The target was an ATP-binding protein with this sequence: MSDARRFLLQMSGVPGSGKSTIARHVGARYGAIVVDLDVIRSAVLDGGVPGEASGRAAYPVMYALTRSFMDQGFSVVIDSPCQYDEIVATGREIADERGIAYKYVESCTDDLAVIDHRLRARTPIRSQRRGVSVPPVDLGEADATGEQAFRGWLQATKRPAQGYLQVDATKPMDVILKEVETYLELDQVAR

The starting design was a 65-residue minibinder: MTKQERALRNFRLAREAADKEFAGIKFSEMTDDQFEYLDAIQRYAPDSPKFIEVMEKNGAKLVED

Modelled complex:
């Protein structure tokens, strides 16, 4: 059953930008299921599928779970990188096929010191970066030009043509979350 | 050109090639080499040996100094 009040939310933002905190809040606030690519990829790695093959397995799993939860009547939050147009296109397709609103939130900052602090302060799961210059554990190398990679990722982020929200990742989280709630509730019919 | 300027330029060159090469291709339709290229851009810094290896294997012309 399609419900105009349900949504598919694509989170976006570089590692350490705070998108997972936003995703968890949305999950709790709206009863939405968070489908987290890093959780999936980490499990695939633990299952013995290494390197780029772990990503190739993880993306289809992410979208299969998204479709399944939406077919069960849930809103879904996809927590993944958003560096390629087909990520936006696939999410829109899933939502459009079901008559469900497609929403997109990008957590933005160019303050790499804030990003690095957040990455170093968290407990990373296996597929996650550990710092701006510290890649995921399985990649095994320090990144002397990690800052340049992040600047490139910030510039290369893919967005839908319209109807998206960008939030300033350096604001207090309660301010960010209120902005996200306002955005998600646009197009809601008050009866 | 500083090491940092070269790294950013090489990232941009690799990214532009990916945007062109992968236009309209679903993840399920990508070859192993295409996915390796995509994964490398998302996970490696431009000075890493793996980034360089994957980009050169796929014909990207990186700037050296």
């Amino acid at each position: 059953m399609s419900d105009a009040r349900r949504f598919l939310l694509q989170m976006s933002g570089v590692p350490g930008s705070g998108k997972s905190t936003i995703a968890r809040h949305v999950g709790a606030r709206y009863g939405a299921i968070v489908v987290d690519l890093d959780v999936i990829r980490s499990a695939v790695l633990d299952g013995g599928v290494p390197g780029e093959a772990s990503g190739r397995a993880a993306y289809p799993v992410m979208y299969a779970l998204t479709r399944s939860f939406m077919d069960q009547g849930f809103s879904v939050v996809i927590d993944s990188p958003c560096q390629y147009d087909e990520i936006v296109a696939t999410g829109r397709e899933i939502a459009d096929e079901r008559g469900i609103a497609y929403k997109y939130v990008e957590s933005c900052t160019d303050d790499l010191a804030v990003i690095d602090h957040r990455l170093r302060a968290r407990t990373p799961i296996r597929s996650q970066r550990r710092g701006v210059s510290v890649p995921p554990v399985d990649l095994g190398e320090a990144d002397a030009t990690g800052e340049q990679a992040f600047r490139g990722w910030l510039q290369a982020t893919k967005r839908p043509a319209q109807g998206y929200l960008q939030v300033d990742a350096t604001k207090p989280m309660d301010v960010i979350l209120k902005e996200v709630e306002t955005y998600l509730e646009l197009d809601q019919v008050a009866r | 050109m500083t090491k940092q300027e070269r790294a950013l330029r090489n990232f941009r060159l690799a990214r532009e090639a990916a945007d062109k090469e992968f236009a309209g291709i679903k993840f399920s339709e990508m070859t192993d080499d295409q996915f390796e290229y995509l994964d490398a851009i998302q996970r490696y810094a431009p000075d890493s040996p793996k980034f360089i290896e994957v980009m050169e294997k796929n014909g990207a012309k990186l700037v050296e100094d």

All structures and effects on binding described here were computed, not measured in a laboratory.

The binder's first helix lay along the target's Thr145 to Lys158 stretch. A loop placed binder Phe27 against target Tyr59, Tyr63 and Ile87. From the second helix, Phe35 covered target Gly55, Arg56 and Tyr59, while Asp32 and Asp39 formed salt bridges with target Arg56 and Arg41. The following loop reached target Leu139, Asp143, Thr145 and Ala149. Each round made replacements in the working design, the best binder up to that point.

## Round 1

Lys3 to Arg and Phe35 to Glu made predicted binding much weaker. Lys3 had rested on target Thr145, and Phe35 on Gly55, Arg56 and Tyr59. The variant could not be placed reliably, perhaps because a carboxylate poorly replaces a ring covering that surface.

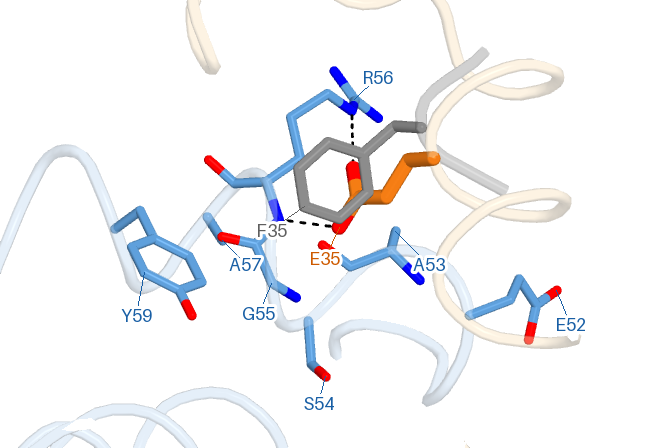
Phe35 to Glu near target Glu52, Gly55, Arg56 and Tyr59, with the old side chain gray, the new one orange and target residues blue. Throughout, dashed lines are the polar contacts of just the one model drawn; the text goes by what most predictions agree on, which may be fewer bonds.

## Round 2

With Arg12 to Lys and Leu38 to Gly, predicted binding was weaker. Lys12 lost arginine's hydrogen bond to target Gln155. Leu38 had lain against target Tyr84, which glycine only grazed. Other binder residues met that ring, apparently without compensating.

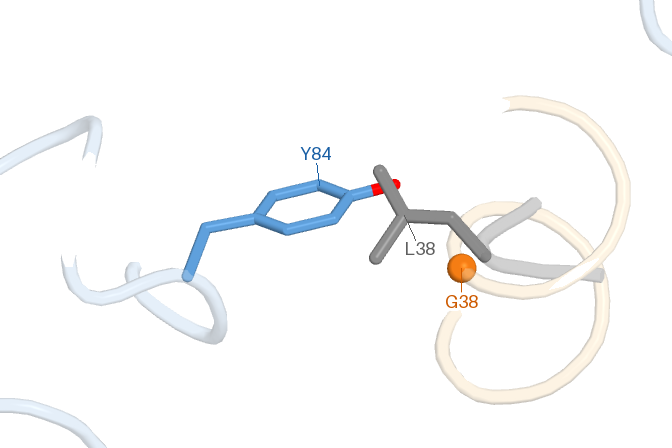
Leu38 to Gly beside target Tyr84.

## Round 3

Asp19 to Tyr and Ile41 to Tyr gave much weaker predicted binding. No dependable complex emerged. Tyrosine could not preserve Asp19's salt bridge with target Lys158, and a ring may have crowded position 41, whose backbone had hydrogen-bonded to target Trp153.

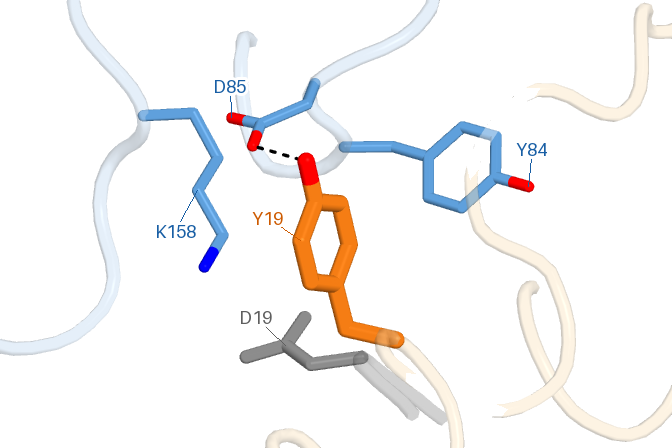
Asp19 to Tyr near target Tyr84, Asp85 and Lys158.

## Round 4

Gln4 to Glu, Phe11 to His, Phe22 to Leu and Glu53 to Ala made predicted binding stronger. Glu4 stayed against target Gln148. His11 kept phenylalanine's contact with target Gly152 and added a hydrogen bond to Trp153, as its ring nitrogens allow.

Phe22 had only brushed target Glu86, whereas Leu22 met Tyr84 and hydrogen-bonded to it through the backbone. Binder Ile25, Phe27 and Met30 also gathered around Tyr84, while position 53 stayed off the interface. The fit around the two target rings may explain the gain. All four replacements entered the working design.

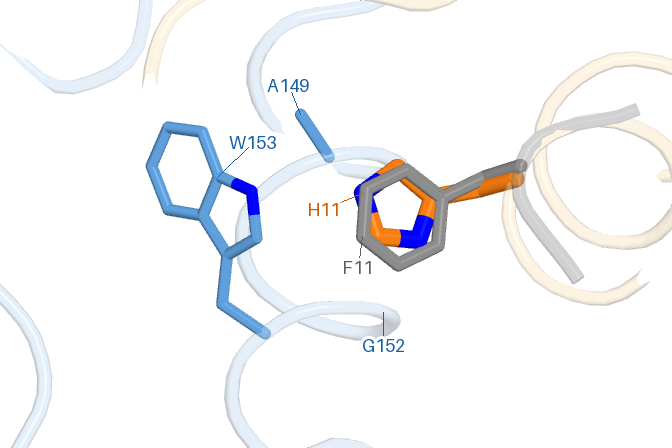
Phe11 to His near target Ala149, Gly152 and Trp153.

## Round 5

Predicted binding was stronger with Arg12 to Ile and Lys26 to Pro. Arg12 no longer had a lasting contact, and isoleucine just reached target Gln155. Pro26 gave up a salt bridge with target Glu93 and skimmed Glu86. These contacts hardly explain the gain, though proline may have stiffened the loop leading into Phe27. Both were carried forward.

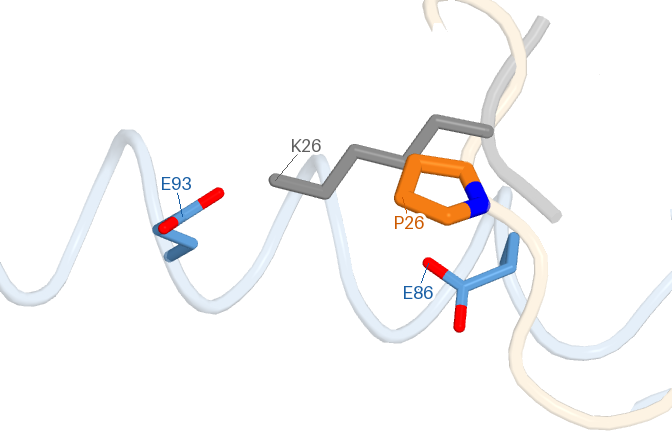
Lys26 to Pro near target Glu86 and Glu93.

## Round 6

Asp19 to Lys and Asp39 to Ser left predicted binding much weaker. The aspartates had paired with target Lys158 and Arg41, respectively. Removing both negative charges, and putting a positive one near Lys158, plausibly explains why the binder's position became uncertain.

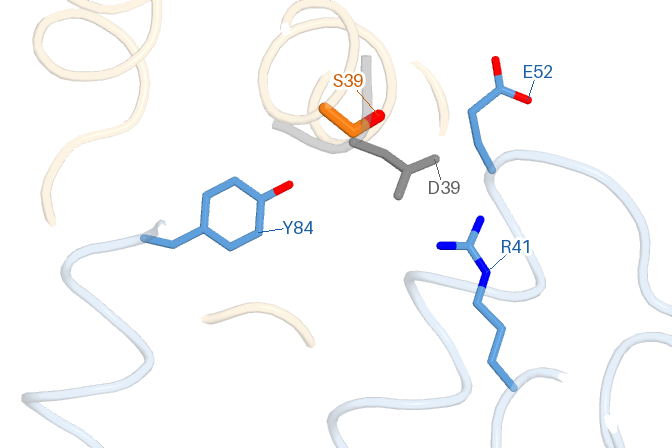
Asp39 to Ser near target Arg41, Glu52 and Tyr84.

## Round 7

Ala23 to Lys and Ala60 to Ile led to stronger predicted binding. Neither loop position consistently touched the target before or after, and binder His11 lost some packing against target Trp153 while keeping its hydrogen bond. The contacts did not explain the result. Both replacements joined the working design.

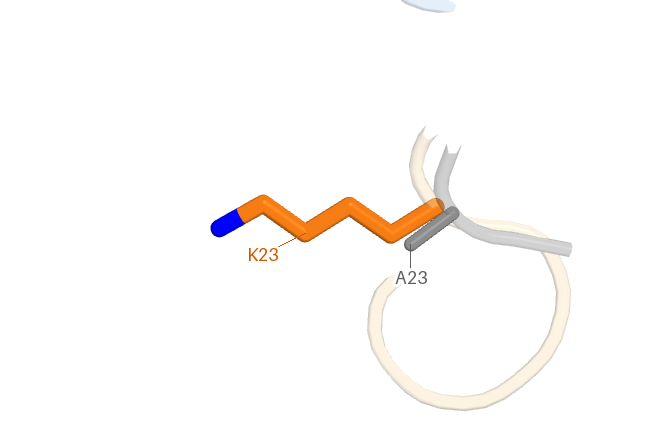
Ala23 to Lys, with no target residue close enough to draw.

## Round 8

After Ile12 to Ser and Tyr44 to Met, predicted binding was essentially unchanged. Serine lost a marginal contact with target Gln155. Methionine lay against target Leu139 as tyrosine had, suggesting that this nonpolar contact did not require a ring. Neither was kept.

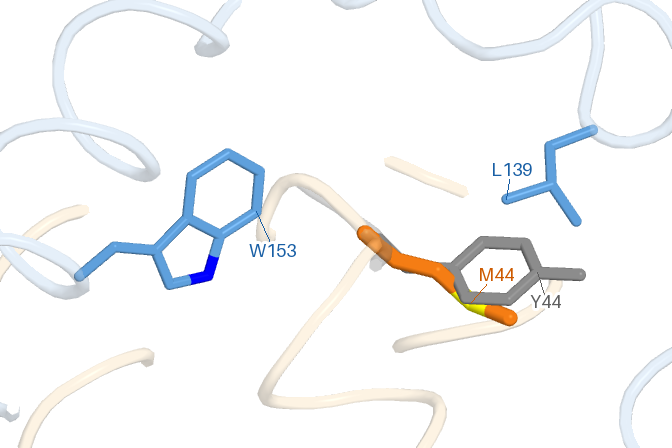
Tyr44 to Met near target Leu139 and Trp153.

## Round 9

His11 to Phe and Arg15 to Ser made predicted binding weaker. Phe11 touched target Gly152 and Trp153 but could not supply histidine's hydrogen bond. Arg15 had hydrogen-bonded to the side chain and backbone of target Gln83, whereas the short serine only grazed Ala156. Either polar loss could have mattered.

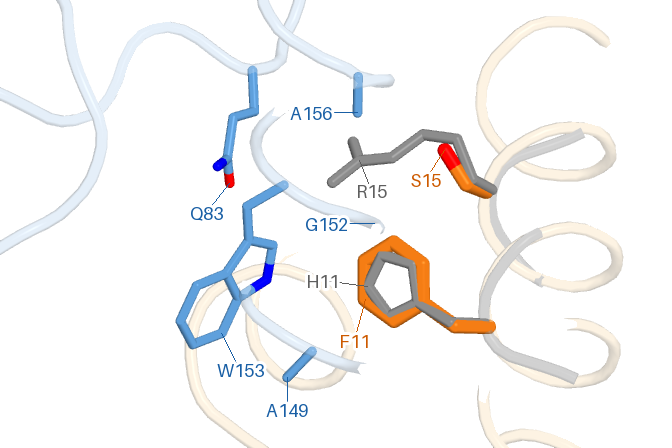
His11 to Phe and Arg15 to Ser near target Gln83, Gly152, Trp153 and Ala156.

## Round 10

Predicted binding was much weaker with Ala7 to Gly and Glu36 to Lys. Alanine's methyl group had fitted against target Thr145 and Gln148; glycine, which also favors helices less, kept only a faint touch on Gln148. Lys36 removed a like-charge pairing with target Glu52, but binder Lys50 lost its salt bridge to that residue.

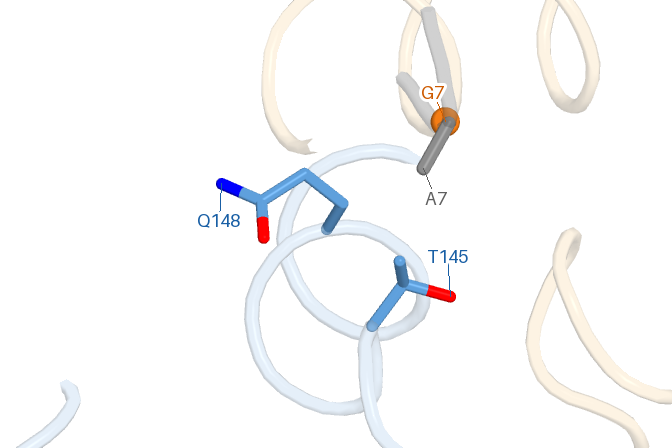
Ala7 to Gly beside target Thr145 and Gln148.

## Round 11

Ala45 to Val and Asp47 to Gly produced much weaker predicted binding. Valine extended alanine's contact with target Asp143 to Thr145 and Ala149. Gly47, however, lost the side-chain and backbone hydrogen bonds that aspartate had made to Thr145, which may have unmoored the loop.

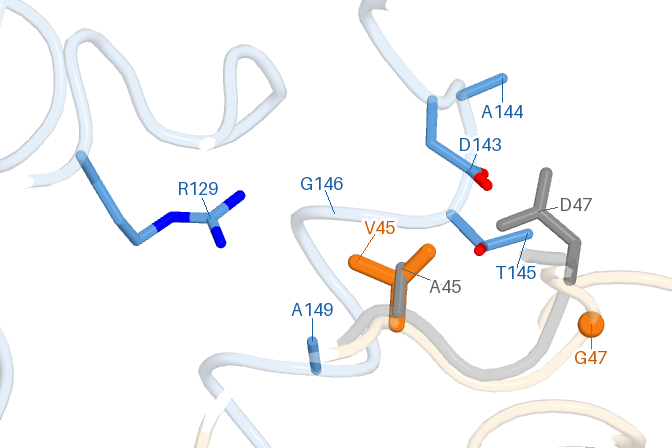
Ala45 to Val and Asp47 to Gly near target Asp143, Thr145 and Ala149.

## Round 12

With Thr31 to Ile and Glu36 to Asp, predicted binding came out weaker. Position 31 lost a light contact with target Arg56, while the shorter Asp36 gained a salt bridge to it. Elsewhere, hydrogen bonds from binder Arg15, Ile25 and Met30 to target Gln83, Tyr84 and Arg56 disappeared, possibly outweighing the new pairing.

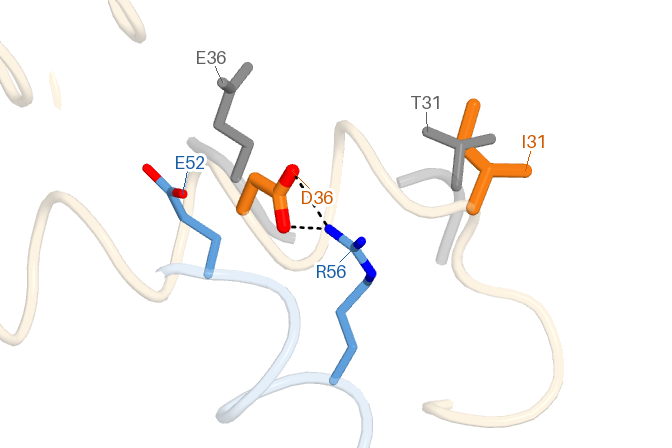
Glu36 to Asp and Thr31 to Ile near target Glu52 and Arg56.

## Round 13

Leu8 to Lys, Asp32 to Ser, Leu38 to Ile and Gln42 to Gly made predicted binding much weaker. Lys8 lost most of leucine's contact with target Gln148 and Arg151. Ser32 reduced the salt bridge with target Arg56 to a hydrogen bond, and Gly42 scarcely reached Gln83, where glutamine had rested. Ile38 still met target Tyr84. The losses may have accumulated.

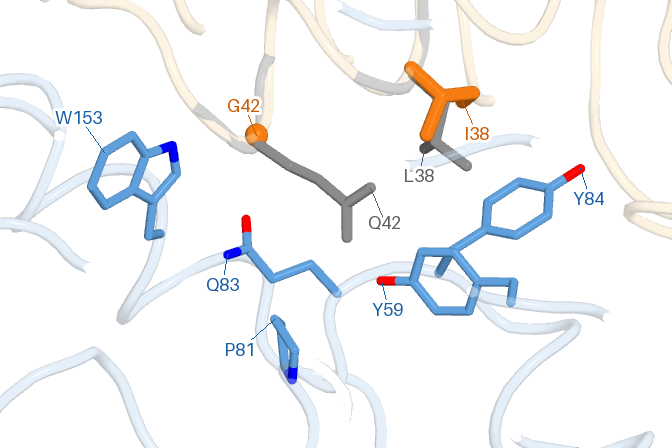
Gln42 to Gly and Leu38 to Ile near target Gln83, Tyr84 and Trp153.

## Round 14

Leu38 to Phe and Arg43 to Lys resulted in much weaker predicted binding. Phe38 reached target Tyr59 as well as Tyr84, but binder Phe35 and Asp39 lost contact with target Glu52, perhaps through crowding. Lys43 kept the positive charge near target Arg41 while losing arginine's packing against it and the hydrogen bond to the Ser127 backbone.

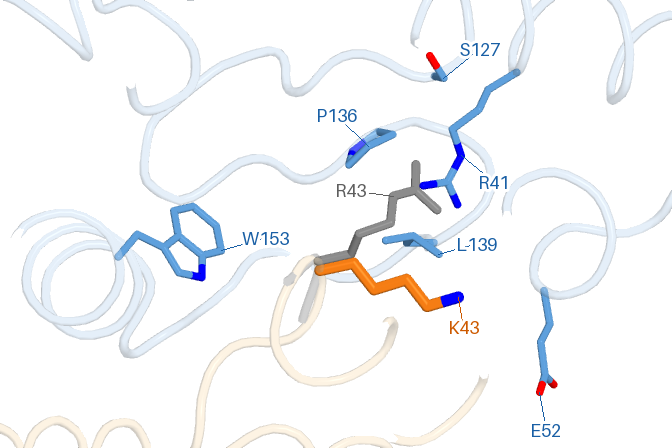
Arg43 to Lys near target Arg41, Ser127 and Leu139.

## Round 15

Predicted binding became much weaker with Glu4 to Gly and Phe35 to Leu. Glycine retained little of the contact with target Gln148. Phe35 had spanned target Glu52, Gly55, Arg56 and Tyr59, but leucine met only Arg56, suggesting that hydrophobicity alone was insufficient there.

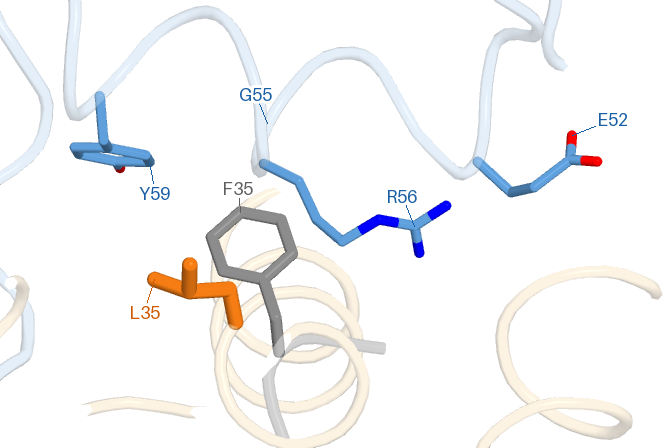
Phe35 to Leu near target Glu52, Gly55, Arg56 and Tyr59.

## Round 16

Ile12 to Val, Phe35 to Tyr, Glu36 to Asp and Pro46 to Ser gave much weaker predicted binding. Val12 remained marginal, and Asp36 again paired with target Arg56. Tyr35 left target Glu52 and Gly55 and reached Pro60, so its hydroxyl may have shifted the ring. Ser46 lost proline's contact with target Ala149.

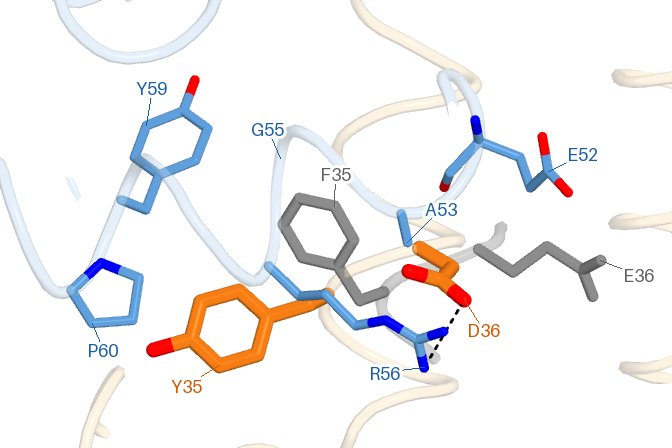
Phe35 to Tyr and Glu36 to Asp near target Glu52, Gly55, Arg56, Tyr59 and Pro60.

## Round 17

With Glu4 to Arg, Ala7 to Gly, Leu22 to Phe and Lys50 to Pro, predicted binding was much weaker. The original residues had engaged target Gln148, Thr145, Tyr84 and Glu52, but the variant had no trustworthy placement. Glycine and proline may have disturbed their helices, and proline could not retain Lys50's salt bridge.

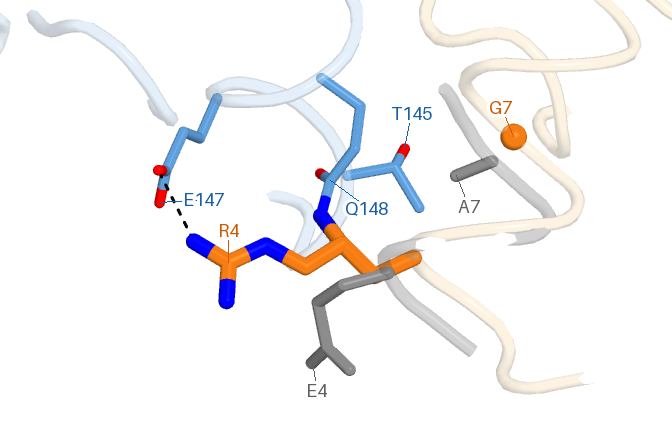
Glu4 to Arg and Ala7 to Gly near target Thr145, Glu147 and Gln148.

## Round 18

Leu8 to Asn and Pro26 to Thr made predicted binding much weaker. Asparagine left target Gln148 and Arg151 and only brushed Gln155; like lysine earlier, it seemed a poor substitute for leucine's nonpolar bulk. Thr26 touched target Glu86 more fully but lacked proline's rigidity.

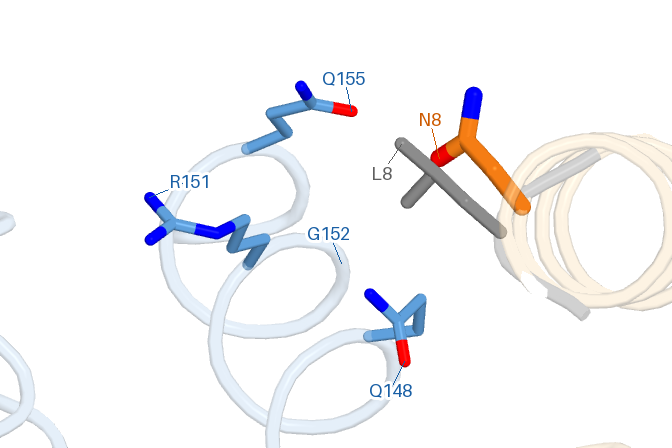
Leu8 to Asn near target Gln148, Arg151 and Gln155.

## The final design

The best design came from round 7 and carried the replacements of rounds 4, 5 and 7: MTKEERALRNHILAREAADKELKGIPFSEMTDDQFEYLDAIQRYAPDSPKFIAVMEKNGIKLVED

Its predicted binding was much stronger than that of the starting design, and its interface was modelled with confidence.

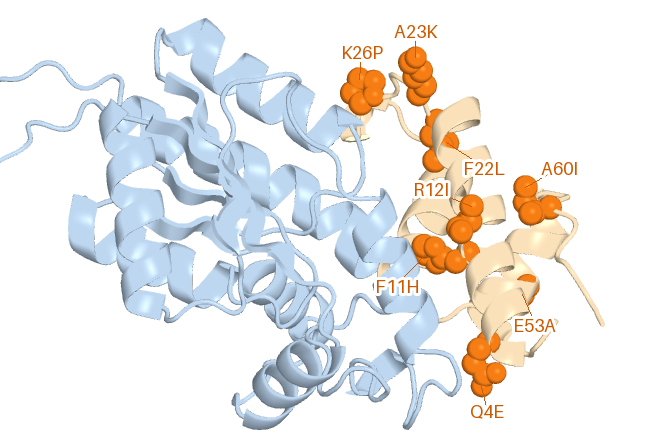
The final complex, with the target pale blue, the binder pale orange and side chains that differ from the start as orange spheres.

## What this target wants

Replacements always came in groups, so preferences at single positions remain inferences. The predictions favored nonpolar cover for the target's tyrosines: binder Leu22, Phe27, Met30 and Leu38 around Tyr84, with Phe27 and Phe35 against Tyr59. Along the first helix, they favored a small Ala7 and a nonpolar Leu8 against target Gln148.

The favored polar contacts joined binder His11 to target Trp153, Arg15 to Gln83, Arg43 to Ser127 and Asp47 to Thr145. Binder aspartates 19, 32 and 39 matched target Lys158, Arg56 and Arg41. Positions 12 and 44 appeared more tolerant.

The predictions argued against removing those aspartates, putting glycine at contact positions, or exchanging Phe35 for Glu, Leu or Tyr. Designs that added a salt bridge or extra packing still had weaker predicted binding when established contacts were lost along the way.